# Recognition of a HicB Family Antitoxin by a Nanobody: A Case Study in Substitutions

The target is a bacterial type II toxin-antitoxin system HicB family antitoxin.

Target sequence: METLLQVDIEELENGEYLVTSHDLADLIAQGRTVAEALEIAADLARKLYESYKDRELPVPPIFTQSKPLKKASIPVNIP

Starting nanobody, numbered sequentially along the chain: QVQLVESGGGLVQPGGSLRLSCAASGFTVSTYHMAWFRQAPGKEREGVSWLSRGGGYTTYVDSVKDRFTISRHNANNTVYLQMNMLKPEDTAIYYCAAVEGNYMSRLDDFFAYWGQGTQVTVSS

Every structure and every binding outcome described here was computed; none was measured in an assay.

## Trial 1: S105A/D109N

Each trial was compared with the reference, the best design so far, which here was the starting nanobody. Both substitutions fell in CDR3. Ser105 lay lightly against the target's Asp26, Leu44 and Leu48. Asp109 hydrogen-bonded to target Ser51 and formed a salt bridge with target Arg55.

In the presence of S105A/D109N, predicted binding to the target appeared enhanced, and both substitutions were carried forward. Ala105 kept the light contacts and added one to target Ile28, while Asn109 hydrogen-bonded to both Ser51 and Arg55. Alanine may have suited the nearby leucines better than a polar serine, and an amide could evidently replace the acid, but the two effects were not separated.

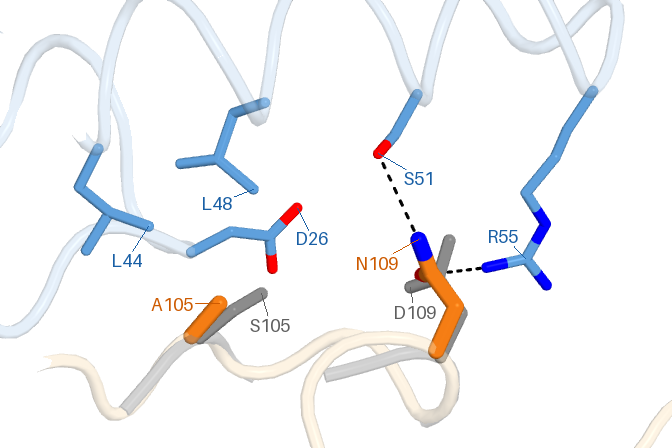
Close-up of S105A/D109N, with the old side chains in gray, the new ones in orange and the target's Asp26, Leu44, Leu48, Ser51 and Arg55 in blue. The close-ups each come from a single predicted structure, whose polar contacts are dashed; only those that persist from model to model count as bonds in the text.

## Trial 2: Y103N/F110T

These CDR3 residues both met the target's helix. Tyr103 packed on target Ile40, Leu44 and Lys47 and hydrogen-bonded to target Asp43. Phe110 packed on target Leu44, Lys47 and Leu48.

The predicted status of Y103N/F110T was affinity diminished versus the reference, which stayed as it was. Asn103 only grazed Leu44 and Lys47, and Thr110 held no lasting contact. Elsewhere, Met104 lost its backbone pairing with target Ile28, and two CDR2 residues, Arg53 and Tyr57, lost some packing. Two aromatic rings had given way to small polar side chains, which probably covered the helix's greasy face poorly. The trial could not say which loss mattered more.

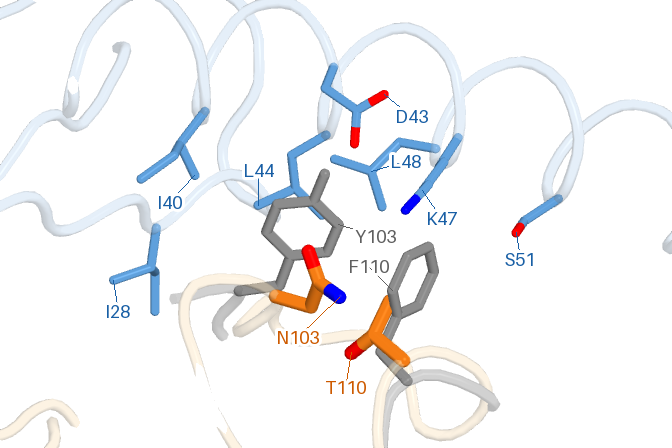
Close-up of Y103N/F110T, with the target's Ile28, Ile40, Asp43, Leu44, Lys47, Leu48 and Ser51.

## Trial 3: H33N

His33, in CDR1, sat at the margin of the interface, with only slight contact to target Gln30.

H33N, when placed in the reference, was predicted to shift binding favorably, and it was carried forward. Yet Asn33 made no lasting contact with the target, and the binder's Tyr103 lost its hydrogen bond to target Asp43. The contacts therefore do not explain the gain.

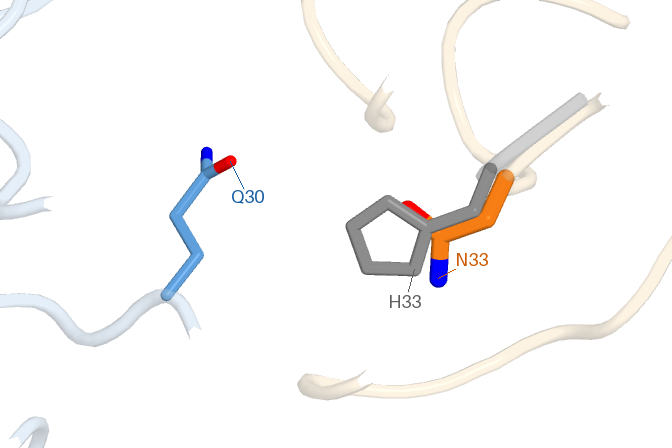
Close-up of H33N, with the target's Gln30.

## Trial 4: R106H/L107I

Arg106 and Leu107 were neighbors in CDR3. Arg106 paired backbone to backbone with target Asp26, used its side chain to hydrogen-bond to the backbone of target Ala25, and packed on Asp26 and Ile28. Leu107 packed on target Asp26, Leu48 and Tyr52.

Engagement of the target by the R106H/L107I variant was predicted to wane greatly, and the reference was kept. The model could not place either new side chain with confidence, so no replacement contacts can be described. Histidine is shorter than arginine and less reliably charged, which may have weakened the hold on the target's loop. The part played by isoleucine, close to leucine in size and greasiness, remained open.

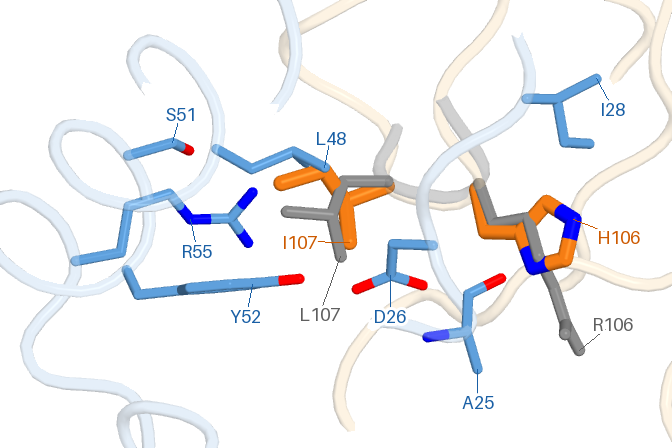
Close-up of R106H/L107I, with the target's Ala25, Asp26, Ile28, Leu48, Ser51, Tyr52 and Arg55.

## Trial 5: N102Q

Asn102, in CDR3, made a backbone-to-backbone hydrogen bond with target Gln30, and its side chain packed on target Ile40.

Binding-wise, the N102Q variant was predicted to be essentially unchanged, so the reference stood. Gln102 preserved both contacts, and the binder's Arg53 gained a hydrogen bond to the backbone of Gln30. Glutamine is simply a longer amide, so the similar result is unsurprising.

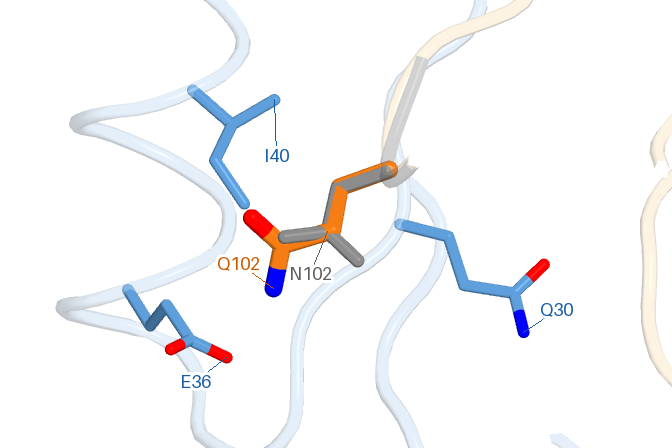
Close-up of N102Q, with the target's Gln30, Glu36 and Ile40.

## Trial 6: Y103R/R106D

In the reference, Tyr103 packed on target Ala29, Ile40, Leu44 and Lys47. Arg106 made the same contacts with target Ala25, Asp26 and Ile28 as before Trial 4.

In the presence of Y103R/R106D, predicted binding appeared greatly diminished, and neither substitution was kept. Neither new residue received a trustworthy position in the model. Charge offers a plausible reason: Arg103 would have come near the target's Lys47, and Asp106 near its Asp26, setting like against like at both sites. The two effects could not be told apart.

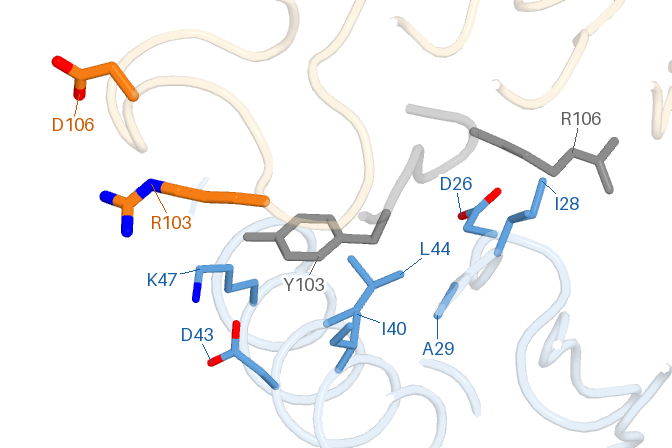
Close-up of Y103R/R106D, the variant laid onto the earlier design's pose, with the target's Asp26, Ile28, Ala29, Ile40, Asp43, Leu44 and Lys47.

## Trial 7: G54S/L107R

Gly54, in CDR2, lay lightly against target Asn14. Leu107, in CDR3, packed on target Asp26, Leu48 and Tyr52.

The predicted status of G54S/L107R was affinity strongly diminished versus the reference, which remained in place. The modelled positions of both new residues were too uncertain to interpret. A long, charged arginine is a poor substitute for leucine beside Leu48 and Tyr52, and this may have been the main problem, though the pair was tested only together.

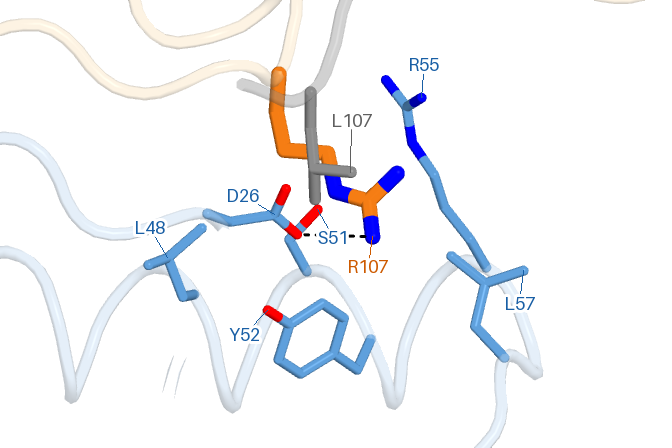
Close-up of L107R, with the target's Asp26, Leu48, Ser51, Tyr52, Arg55 and Leu57.

## Trial 8: N102K

Asn102 again began with its backbone paired to target Gln30 and its side chain against target Ile40.

N102K, when placed in the reference, was predicted to leave binding about where it was, and the reference was retained. Lys102 still packed on Ile40 but lost the backbone pairing. In partial exchange, the binder's Arg53 hydrogen-bonded to the backbone of Gln30, and its Tyr103 to target Asp43. These new bonds may have offset the loss.

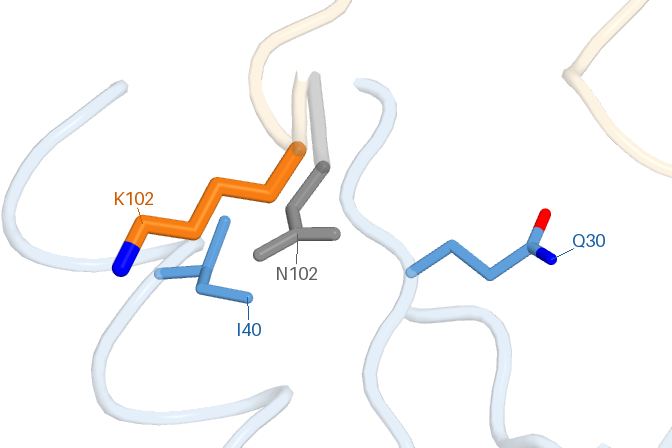
Close-up of N102K, with the target's Gln30 and Ile40.

## Trial 9: N102S/A105V

Asn102 held the contacts just described. Ala105, carried forward from Trial 1, rested lightly against target Asp26, Ile28, Leu44 and Leu48.

Engagement of the target by the N102S/A105V variant was predicted to wane sharply, and the reference was unchanged. Ser102 kept the backbone bond but not the packing on Ile40. Val105 packed more firmly on Leu44 and Leu48, while the binder's Phe110 lost its packing on Leu44. The bulkier valine may have crowded the phenylalanine, although the serine could have contributed too.

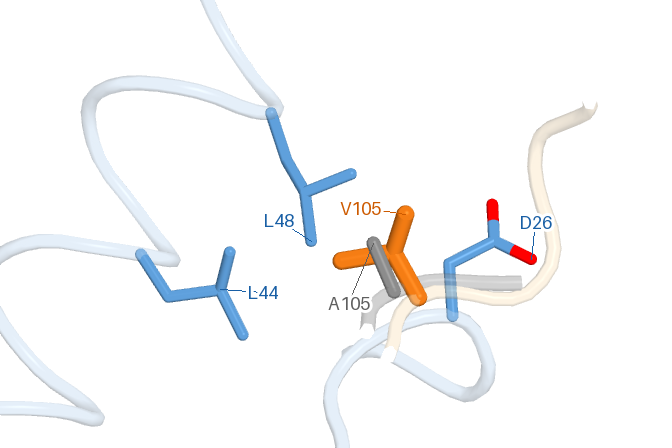
Close-up of A105V, with the target's Asp26, Leu44 and Leu48.

## Trial 10: N102D/F110L

Asn102 was changed together with Phe110, which packed on target Leu44, Lys47, Leu48 and Ser51.

Binding-wise, the N102D/F110L variant was predicted to be severely impaired, and the reference was kept. Asp102 retained both of the asparagine's contacts, whereas Leu110 merely brushed Leu44, Leu48 and Ser51. Leucine is greasy but smaller than phenylalanine and has no ring, so lost coverage of the helix is a likely cause. The new negative charge at 102 cannot be excluded.

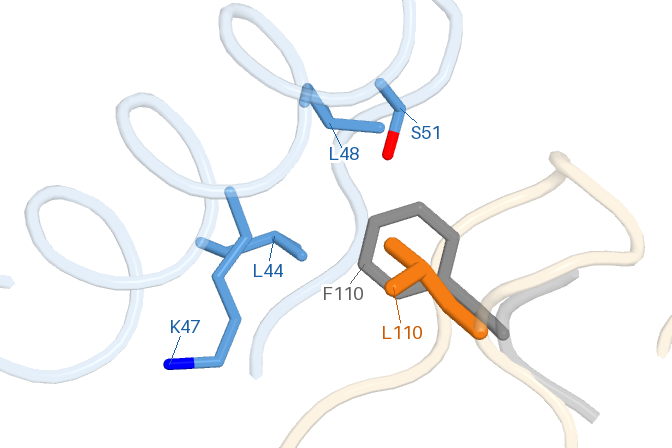
Close-up of F110L, with the target's Leu44, Lys47, Leu48 and Ser51.

## Trial 11: A105R

Ala105 was changed alone, starting from its light contacts with target Asp26, Ile28, Leu44 and Leu48.

In the presence of A105R, predicted binding to the target appeared strongly diminished, and alanine stayed in the reference. The model gave Arg105 no dependable position. The nearby Asp26 might have attracted the positive charge, but the size of arginine, set among leucines, probably outweighed that benefit.

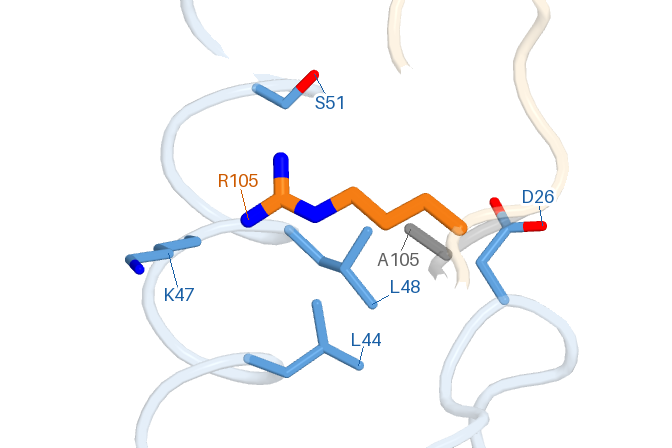
Close-up of A105R, with the target's Asp26, Leu44, Lys47, Leu48 and Ser51.

## Trial 12: D108S

Asp108, in CDR3, formed a salt bridge with Arg55 on the target's helix.

The predicted status of D108S was affinity essentially retained from the reference, which was not replaced. Ser108 had only slight contact with Arg55, and the salt bridge was gone. The binder's Asn109 also bonded to Arg55 in the reference, which may be why the loss cost so little.

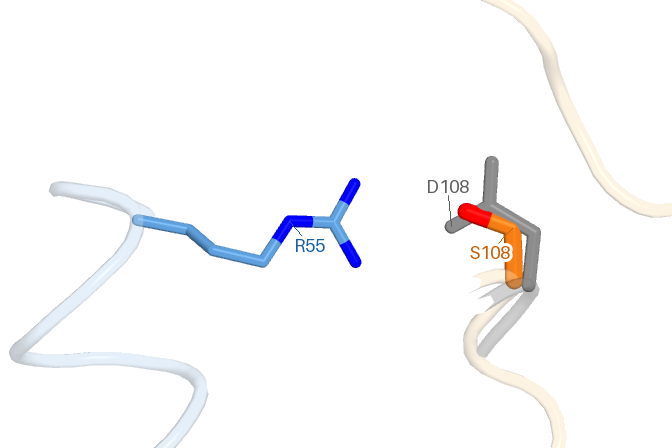
Close-up of D108S, with the target's Arg55.

## Trial 13: N102G/N109H

Asn102 had its usual contacts with target Gln30 and Ile40. Asn109 hydrogen-bonded to target Ser51 and Arg55.

N102G/N109H, when placed in the reference, was predicted to leave binding much as it was, and neither substitution was adopted. Gly102 kept the backbone bond to Gln30 but, lacking a side chain, lost the packing on Ile40. His109 preserved both hydrogen bonds, and the binder's Tyr103 gained contact with target Asp43. Histidine, like asparagine, is polar enough to serve at 109.

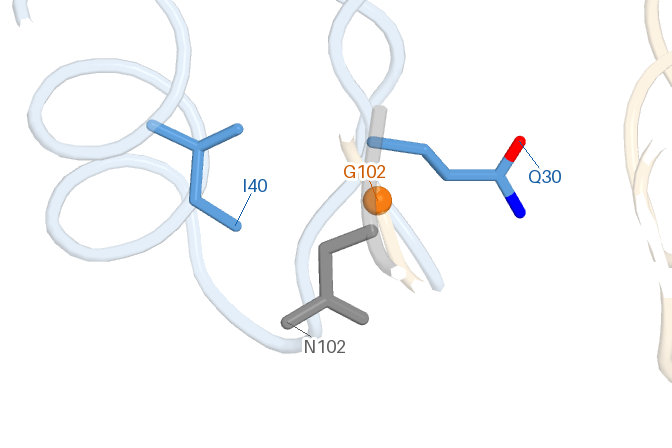
Close-up of N102G, with the target's Gln30 and Ile40.

## Trial 14: Y57I/N102S

Tyr57, in CDR2, packed on the target's strand residues Leu18, Thr20 and Ile28. Asn102 was again paired with target Gln30 and packed on Ile40.

Engagement of the target by the Y57I/N102S variant was predicted to wane, and the reference stayed. Ile57 still packed on Leu18 and Ile28 but no longer on Thr20, while Ser102 retained both contacts. The smaller, ringless isoleucine probably covered less of the strands, though the serine was not tested apart from it.

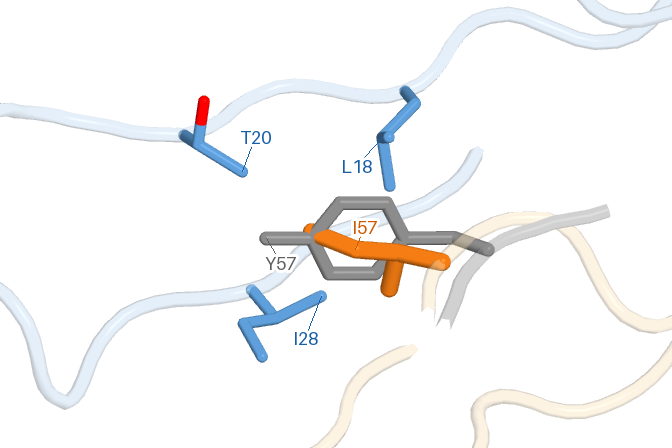
Close-up of Y57I, with the target's Leu18, Thr20 and Ile28.

## Trial 15: S52M/G54S

Both positions lay in CDR2 and did little in the reference: Ser52 lightly touched target Gln30, and Gly54 lightly touched target Asn14.

Binding-wise, the S52M/G54S variant was predicted to be improved, and both substitutions were carried forward. Met52 packed on Ile28 and Gln30, and Ser54 hydrogen-bonded to Gln30 through both its backbone and its side chain. There were costs: the binder's Arg53 lost its salt bridge with target Glu16, and Met104 lost its packing on Ile28. A longer greasy side chain and an added hydroxyl probably more than repaid them, in shares that remain unknown.

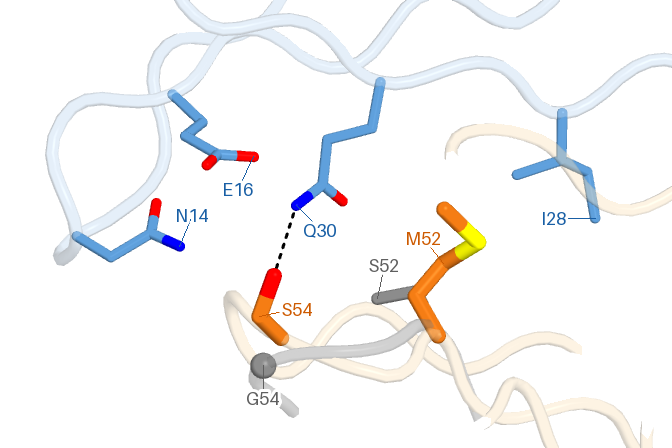
Close-up of S52M/G54S, with the target's Asn14, Glu16, Ile28 and Gln30.

## Trial 16: S54R/F110L

Ser54, newly installed, hydrogen-bonded to target Gln30. Phe110 packed on target Leu44, Lys47, Leu48 and Ser51.

In the presence of S54R/F110L, predicted binding appeared greatly diminished, and the reference was kept. Arg54 formed a salt bridge with Glu16 and kept its backbone bond to Gln30, but it also lay close to the target's Arg32, a like charge. Leu110 was left with slight contact to Leu44 and Leu48. The loss of the aromatic ring may again have weighed heavily, with the charge clash as a possible second factor.

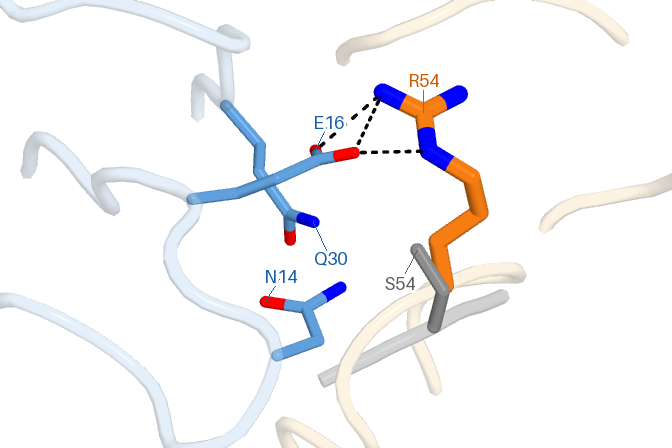
Close-up of S54R, with the target's Asn14, Glu16 and Gln30.

## Trial 17: R53Y/Y103A

Since Trial 15, Arg53 in CDR2 had held no lasting contact with the target. Tyr103 in CDR3 packed on target Ala29, Ile40 and Leu44 and hydrogen-bonded to Lys47.

The predicted status of R53Y/Y103A was affinity improved over the reference, and both substitutions were carried forward. Tyr53 hydrogen-bonded to Glu16 and packed on Gln30. Ala103 kept only the packing on Leu44, but the binder's Met104 regained Ile28 and its Ala105 packed on Leu48. The new tyrosine probably made better use of position 53 than the idle arginine had. Whether the alanine helped or was merely tolerated is unknown.

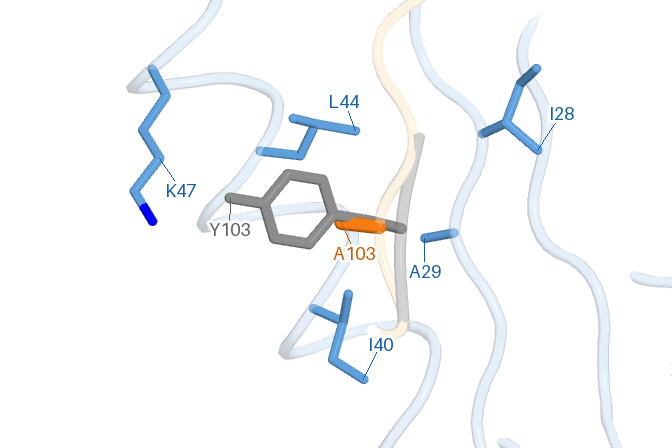
Close-up of Y103A, with the target's Ile28, Ala29, Ile40, Leu44 and Lys47.

## Trial 18: Y53F

Tyr53 now hydrogen-bonded to target Glu16 and packed on target Gln30. This substitution removed only its hydroxyl.

Y53F, when placed in the reference, was predicted to leave binding about where it was, and tyrosine was retained. Phe53 touched Glu16 and Gln30 only lightly, without the hydrogen bond. That bond therefore seems to have contributed little on balance.

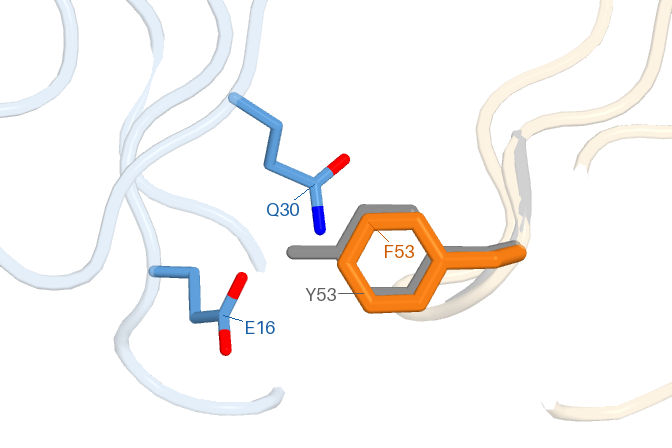
Close-up of Y53F, with the target's Glu16 and Gln30.

## Trial 19: Y53K/T59L

Tyr53 was changed again, this time with Thr59, a CDR2 residue in slight contact with target Ile28.

Engagement of the target by the Y53K/T59L variant was predicted to wane, and the reference was left standing. Lys53 made no lasting contact, despite the opposite charge of nearby Glu16, and Leu59 touched Ile28 no more than threonine had. The binder's Ser54 also lost a hydrogen bond to target Asn14, and its Arg106 lost packing on Ile28. Replacing the aromatic ring with a flexible charged chain is the likelier cause, but T59L was not isolated.

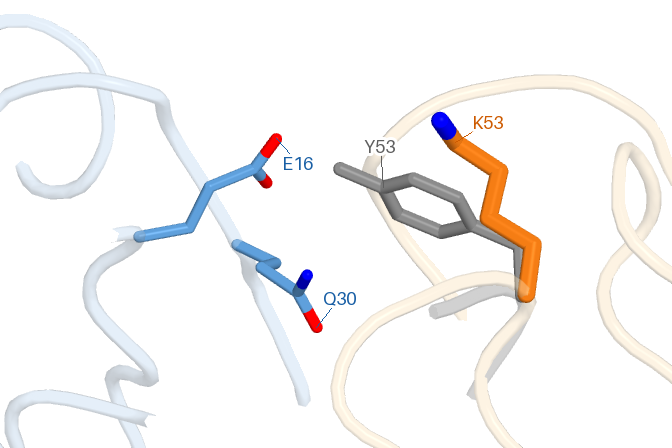
Close-up of Y53K, with the target's Glu16 and Gln30.

## The final design

The best design overall was the reference left after Trial 19. It carried H33N, S52M, R53Y, G54S, Y103A, S105A and D109N, and was predicted to bind far better than the starting nanobody.

Final nanobody: QVQLVESGGGLVQPGGSLRLSCAASGFTVSTYNMAWFRQAPGKEREGVSWLMYSGGYTTYVDSVKDRFTISRHNANNTVYLQMNMLKPEDTAIYYCAAVEGNAMARLDNFFAYWGQGTQVTVSS

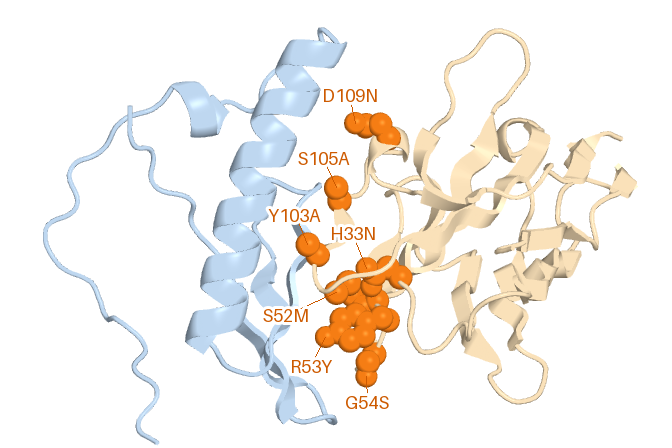
The whole final complex, with the target in pale blue, the nanobody in pale orange and the side chains that differ from the start as orange spheres.

## What this target wants from a binder

The predictions favor a CDR3 that covers the greasy face of the target's helix while pairing with its edge, and a CDR2 that lies over its strands.

At 110, they favor phenylalanine against Leu44, Lys47, Leu48 and Ser51. Threonine and leucine both accompanied losses, though always beside another substitution. At 107, leucine suits the surface formed by Asp26, Leu48 and Tyr52. Arginine did badly there in company with G54S, a change that later featured in an improved pair. Arg106 is best kept for its bonds to Ala25 and Asp26, since both variants that altered it fell far behind, again with partners. Position 105 calls for something small: arginine alone was strongly unfavorable, and valine fared poorly alongside N102S.

In CDR2, an aromatic residue is favored at 53, where tyrosine and phenylalanine were nearly equivalent and lysine, tested with T59L, was worse. Tyrosine at 57 is the safer choice over Leu18, Thr20 and Ile28. Methionine at 52 and serine at 54 were favorable as a pair.

Other positions are more forgiving. Position 102 accepted glutamine or lysine alone, and glycine alongside N109H. Polar asparagine or histidine served at 109, and the salt bridge from Asp108 to Arg55 appeared dispensable. Tyr103 could become alanine when Tyr53 was added, so a large side chain at 103 is not essential. Asparagine at 33 was favored for reasons the contacts do not reveal.

The main things to avoid are bulk or charge at 105, charge in place of leucine at 107, and loss of the ring at 110. An attractive charge nearby is not enough by itself: neither Lys53 near Glu16 nor Arg105 near Asp26 was predicted to help.